The target is an ArnR1-like winged helix-turn-helix domain-containing protein from the Asgard group.

Target sequence: MPAGNRTRYDIYADVISVLQFYGEAGISQIARRANLPIDRAKGIIHFMLSRGLMIKYENPKKRPVVIYSCTTRGYQYLELYKQLSHMVVEITEDEMEFGIDFKIEGI

Starting minibinder sequence: DEIEELARRAARTGDLDEIRRVASRMSNRDLARFMAALILFAAADPSPDDPPAAPAPDPPFSEEDIEFLRALLDIFRVVLEERRRRA

This is the structural model for those sequences.
Amino acid sequence: MPAGNRTRYDIYADVISVLQFYGEAGISQIARRANLPIDRAKGIIHFMLSRGLMIKYENPKKRPVVIYSCTTRGYQYLELYKQLSHMVVEITEDEMEFGIDFKIEGI
Amino acid sequence: DEIEELARRAARTGDLDEIRRVASRMSNRDLARFMAALILFAAADPSPDDPPAAPAPDPPFSEEDIEFLRALLDIFRVVLEERRRRA
Repeated sequence: MPAGNRTRYDIYADVISVLQFYGEAGISQIARRANLPIDRAKGIIHFMLSRGLMIKYENPKKRPVVIYSCTTRGYQYLELYKQLSHMVVEITEDEMEFGIDFKIEGI
Repeated sequence: DEIEELARRAARTGDLDEIRRVASRMSNRDLARFMAALILFAAADPSPDDPPAAPAPDPPFSEEDIEFLRALLDIFRVVLEERRRRA
């Protein structure tokens, strides 16, 4: 599936999912796995750090030196966001003419 | 962003009746964005009256915040279901 019309809220969930899968990751791995240009990944990470969804570690003995991991709040965001997404998909699947196709129109 | 600003205000007040009124006027697209933003902006600032021994290094949503967010999800489910019945 092309990643082109994700909302920023979808992107936050994708980043958290990457961190959940790998345990921890540097920005290049986050960007690659979440399908983000590196410049956009910087802004996304900055915001997520500011909201406490992820945390930064520096380890000069490892490569990359700067890594990120998900906080408990980040995992809770992902869980709640999945519930929200499931609820919306369930509702839009019941509609006749797709006037409320949240996933496609989430930009 | 207007939806984001509304969510920040709503998260600050925590007034579920007001949130329900605002949500009832939103499109489904805006409602989903509104709820996602509320999850992001649920204030998890430590209570200034708590005597914590040390700051938490992994700051979860508080139990109060989780209860608030669960109540919001119930409200949004009801709003979306009501719209489906009326569409």

All structures and binding effects described here are computed predictions that would need to be confirmed by experiment.

Trial 1 changes the binder's A to E at position 37, and the variant ranks worse than the starting design, which remains the template, the best design so far. A37, in helix 3, rests against target Y9. The glutamate keeps that contact and adds a hydrogen bond to Y9 and a salt bridge with target R8. The cost of partly burying a charge may outweigh these new bonds.

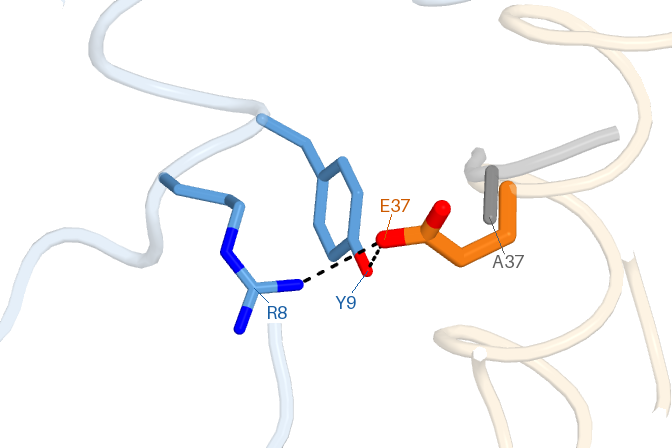
A to E at position 37 beside target R8 and Y9, with the old side chain gray, the new one orange and target residues blue. Only one of the repeated predictions is pictured each time, with dashes for its possible hydrogen bonds; a bond that most other predictions lack is treated as absent in the text.

Trial 2 combines A to L at position 32 with A to G at position 44. Predicted binding is stronger, and both changes enter the template. In helix 3, A32 only grazes target L84 and V88, whereas leucine packs against both and against Y81, plausibly filling a hydrophobic gap. In the following loop, G44 makes a backbone hydrogen bond to target R51, and binder D45 gains a salt bridge with that arginine. Either change could be responsible.

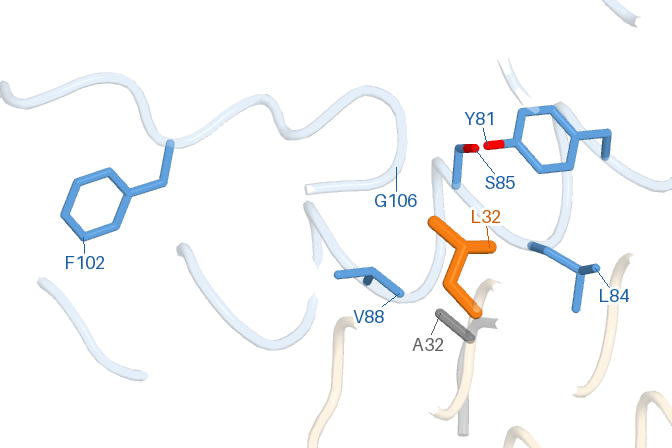
A to L at position 32, with target Y81, L84, S85 and V88.

Trial 3, P to R at position 60, outperforms the template in silico and is carried forward. Both residues at this loop position pack on target T72 and hydrogen-bond through the backbone to R73. Nearby, binder P59 gains packing on target G52 and R73, although binder F76 loses contacts elsewhere. Removing a rigid proline may let the loop settle more closely.

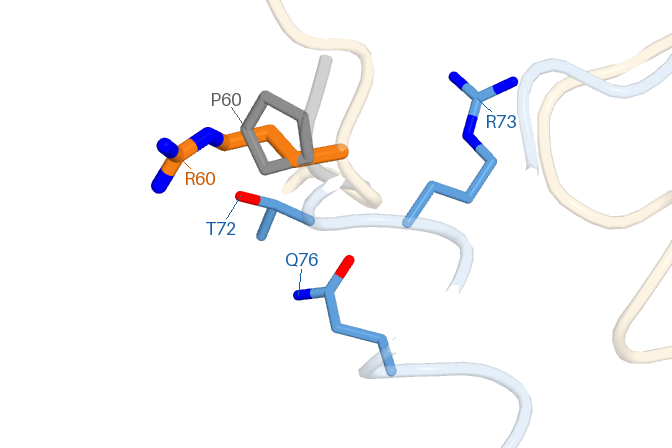
P to R at position 60, with target T72, R73 and Q76.

In trial 4, S to A at position 47 ranks about the same, so the template stays. Neither side chain makes steady contact with the target from this loop.

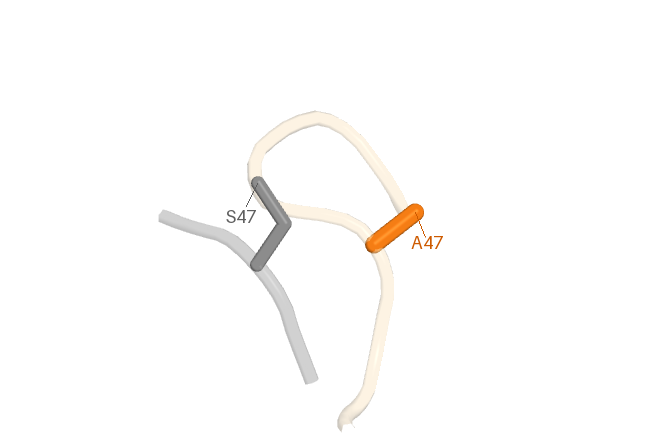
S to A at position 47, with no target residue close enough to draw.

Trial 5 pairs P to A at position 59 with L to I at position 69. Predicted binding is essentially unchanged, and neither is kept. A59 gives up proline's packing on target G52, T71 and R73 but forms backbone hydrogen bonds with both T72 and R73, while binder D58 loses its bonds to T72. In helix 4, I69 packs on target L80, which leucine hardly reached. Gains and losses may cancel.

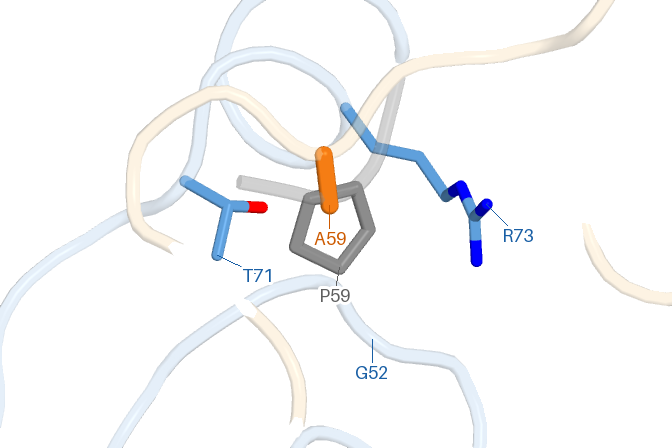
P to A at position 59, with target G52, T71 and R73.

Trial 6 makes four changes: R to S at position 25, L to I at position 40, S to A at position 47 and P to Q at position 57. The variant ranks better and becomes the template. Positions 25 and 47 have no steady target contact, and position 57 only brushes target I55. In helix 3, I40 retains leucine's packing on target Y9, Y12, F47 and Y77 and its backbone bond to R51, but trades packing on L53 for R51. A better fit among these aromatic rings is plausible, though position 40 is never tested alone.

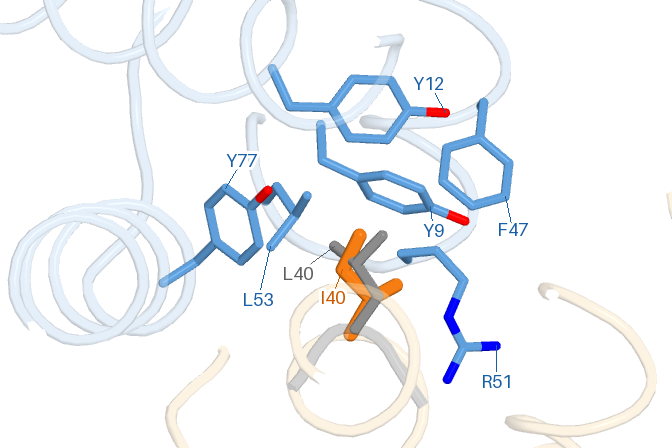
L to I at position 40, among target Y9, Y12, F47, R51, L53 and Y77.

Trial 7, R to Y at position 60 with L to K at position 73, ranks level with the template and is set aside. Y60 makes the same contacts as arginine, suggesting that the earlier gain needs no positive charge there. In helix 4, K73 loses leucine's packing on target L84 but keeps M87 and hydrogen-bonds to Q83, perhaps an even exchange.

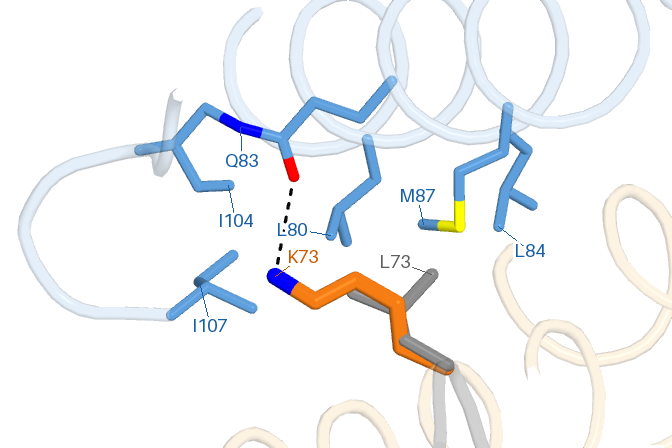
L to K at position 73, with target L80, Q83, L84 and M87.

Trial 8 introduces R to W at position 33 and A to F at position 36. The pair is predicted to destabilize the complex greatly, and the template stands. W33 packs on target T7 and Y9 as arginine did, and F36 adds L84 to alanine's contacts with Y9 and Y81. However, binder L32 and I39 lose target L84, and binder D1 loses its salt bridge with target R8. One or both rings may be too bulky for this face of helix 3.

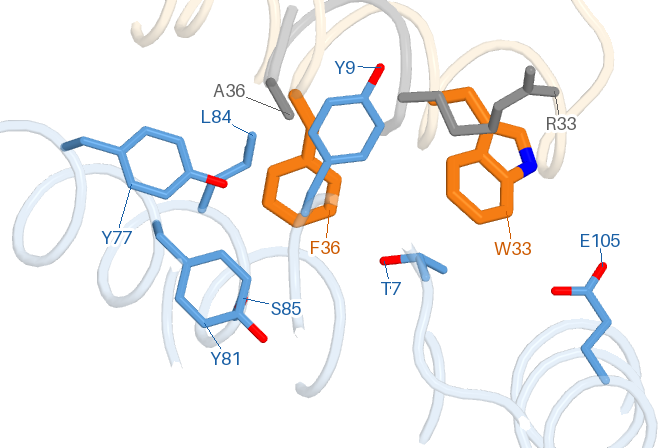
A to F at position 36 and R to W at position 33, with target T7, Y9, Y81 and L84.

Trial 9 changes L to F at position 32, P to Q at position 59, L to A at position 73 and R to I at position 77. Predicted binding is much weaker, and all four are dropped. F32 still packs on target Y81 and L84, and Q59 keeps a backbone bond with target R73. In helix 4, though, A73 loses target L84 and M87, I77 loses arginine's contact with M87, and binder L80 loses V88. This thinner hydrophobic packing may be the cause, though no single change can be blamed.

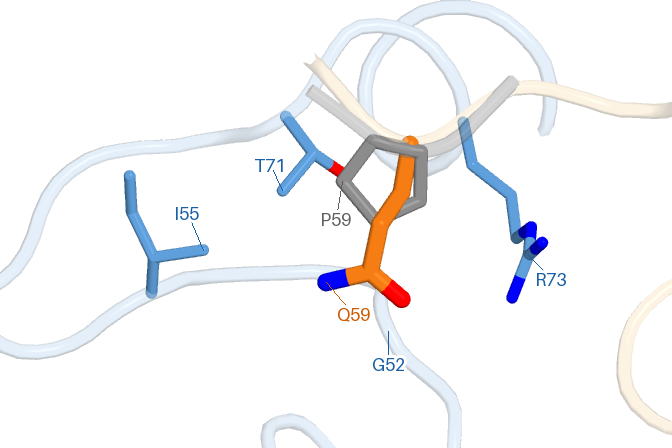
P to Q at position 59, with target G52, I55, T71 and R73.

Trial 10 brings L to I at position 32, G to Q at position 44, L to I at position 73 and E to K at position 81. The ranking holds about steady, as does the template. I32 trades target Y81, L84 and F98 for V88, I73 trades L84 for L80 while keeping M87, and K81 largely withdraws from I91. The backbone bond to target R51 passes from binder position 44 to A43. The hydrophobic patch seems to accept several arrangements of medium-sized side chains.

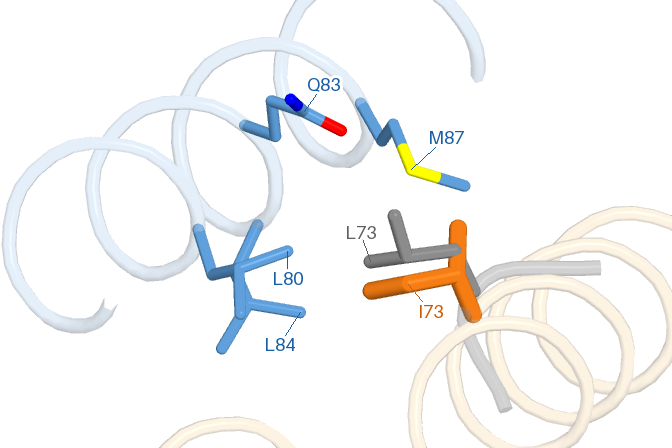
L to I at position 73, with target L80, Q83, L84 and M87.

With R to I at position 29 and F to E at position 41, trial 11 underperforms heavily in silico and is discarded. Position 29 loses only glancing contacts with target E97 and F98. F41, in helix 3, packs on target F47 and R51, whereas glutamate leaves F47 and scarcely reaches R51, forming no salt bridge. Binder I40 also loses its backbone bond to R51. Losing the aromatic ring is the likelier cause.

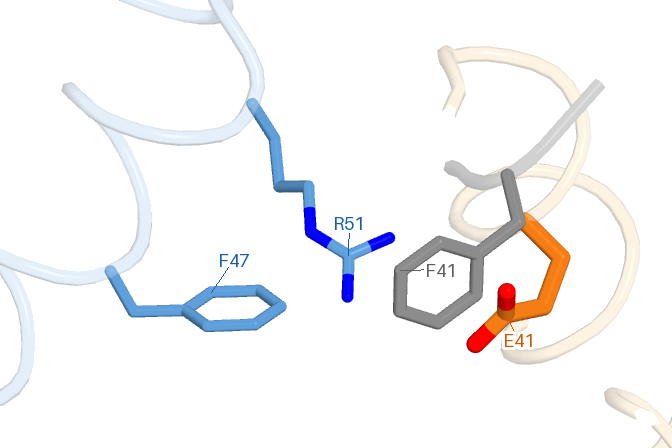
F to E at position 41, with target F47 and R51.

Trial 12, E to A at position 63, leaves predicted binding about the same and is not adopted. This helix 4 position has no steady target contact with either side chain.

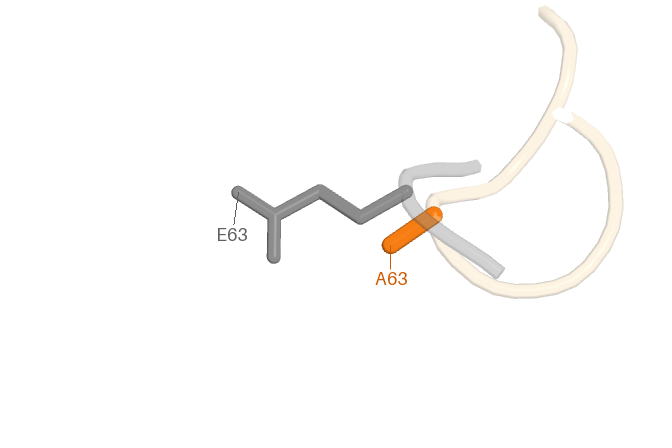
E to A at position 63, with no target residue near enough to show.

In trial 13, F to M at position 61 and L to W at position 80 together rank far worse, so the template stays. In the loop, M61 keeps phenylalanine's contacts with target R73 and Q76 and adds Y77 and L80. In helix 4, W80 keeps target V88 and I91 but loses M87. The contacts alone do not explain so large a drop, though tryptophan may fit poorly where leucine sat.

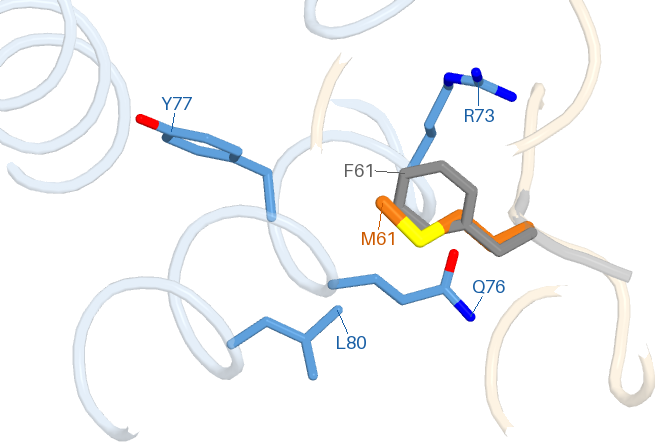
F to M at position 61, with target R73, Q76, Y77 and L80.

Trial 14 changes N to M at position 28, R to N at position 29, P to T at position 59 and L to W at position 80. Predicted binding is weaker, and none is retained. Positions 28 and 29 lose touch with target F98. T59 gains hydrogen bonds to target G52, T71 and T72, but W80 packs only on V88, losing M87 and I91. Tryptophan here again accompanies a decline, though always alongside other changes.

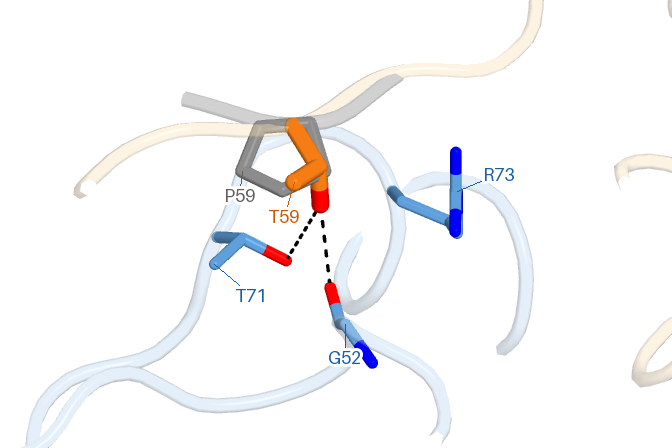
P to T at position 59, with target G52, T71 and R73.

Trial 15 combines I to K at position 40, F to L at position 61, I to L at position 66 and R to M at position 77. It ranks far worse and is not kept. The variant cannot be placed reliably on the target, so its contacts are unknown. The old residues at 61, 66 and 77 lie by target R73, Q76 and M87. A likely culprit is K40, which would put a charge in isoleucine's aromatic pocket, next to the target's positive R51.

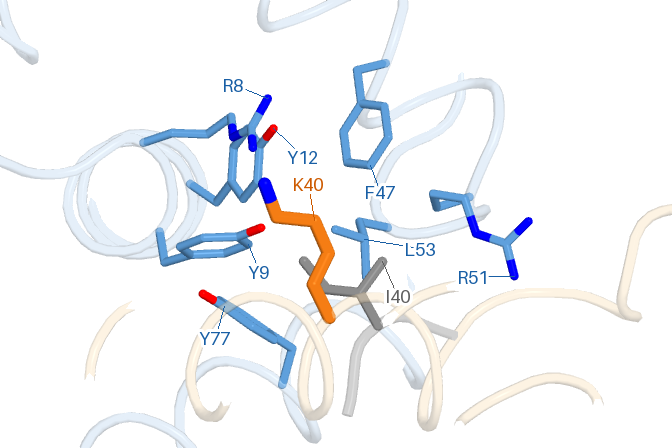
I to K at position 40, laid onto the earlier design's pose, with target Y9, Y12, F47, R51 and Y77.

Trial 16, G to Q at position 44, neither outperforms nor underperforms in silico, and the template is unchanged. Q44 has no steady target contact, but binder A43 takes over the backbone bond to target R51. Glycine therefore seems dispensable, hinting that L32 mattered more in trial 2.

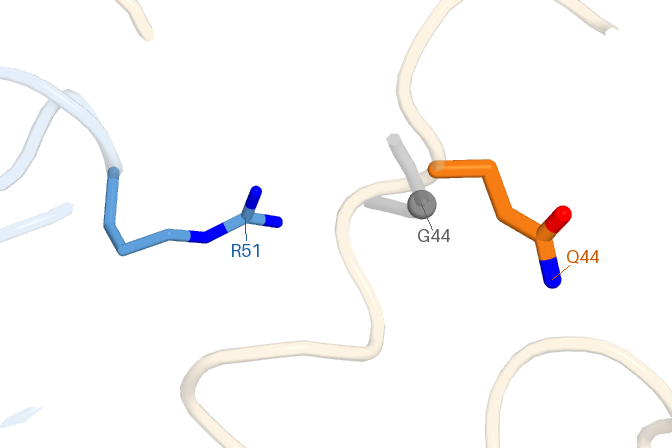
G to Q at position 44, beside target R51.

The best design comes from trial 6. It ranks far better than the start, has a confidently predicted interface, and carries S25, L32, I40, G44, A47, Q57 and R60.

Final sequence: DEIEELARRAARTGDLDEIRRVASSMSNRDLLRFMAALIIFAAGDPAPDDPPAAPAQDPRFSEEDIEFLRALLDIFRVVLEERRRRA

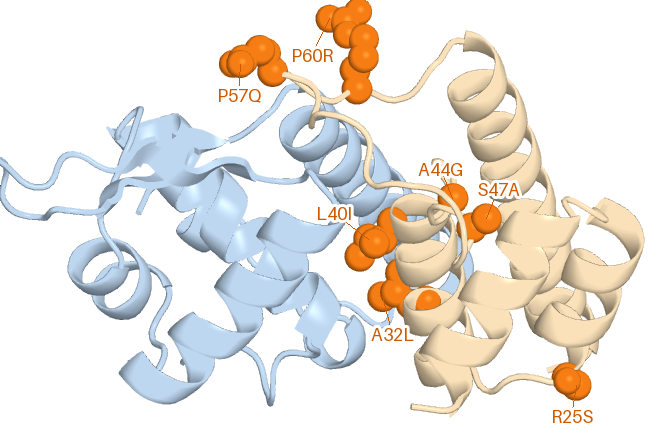
The final complex, with the target pale blue, the binder pale orange and side chains that differ from the start as orange spheres.

Against this target, the predictions favor close hydrophobic packing by binder helix 3: a branched aliphatic residue at 40 among target Y9, Y12, F47 and Y77, phenylalanine at 41 against F47 and R51, and small residues at 36 and 37 against Y9. The target's L84, M87, V88 and I91 appear to suit medium-sized side chains at binder positions 32, 73 and 80, with R77 also covering M87. The binder loop from 58 to 61 holds target T72, R73 and Q76 largely through backbone bonds, with arginine or tyrosine apparently acceptable at 60. Positions 44, 47 and 63 tolerate the changes tried.

The predictions disfavor glutamate at 37, even with its added salt bridge. Less certainly, because these changes come in groups, they also argue against charges at 40 and 41, bulky rings at 33, 36 and 80, and shortening the side chains at 73 and 77 together.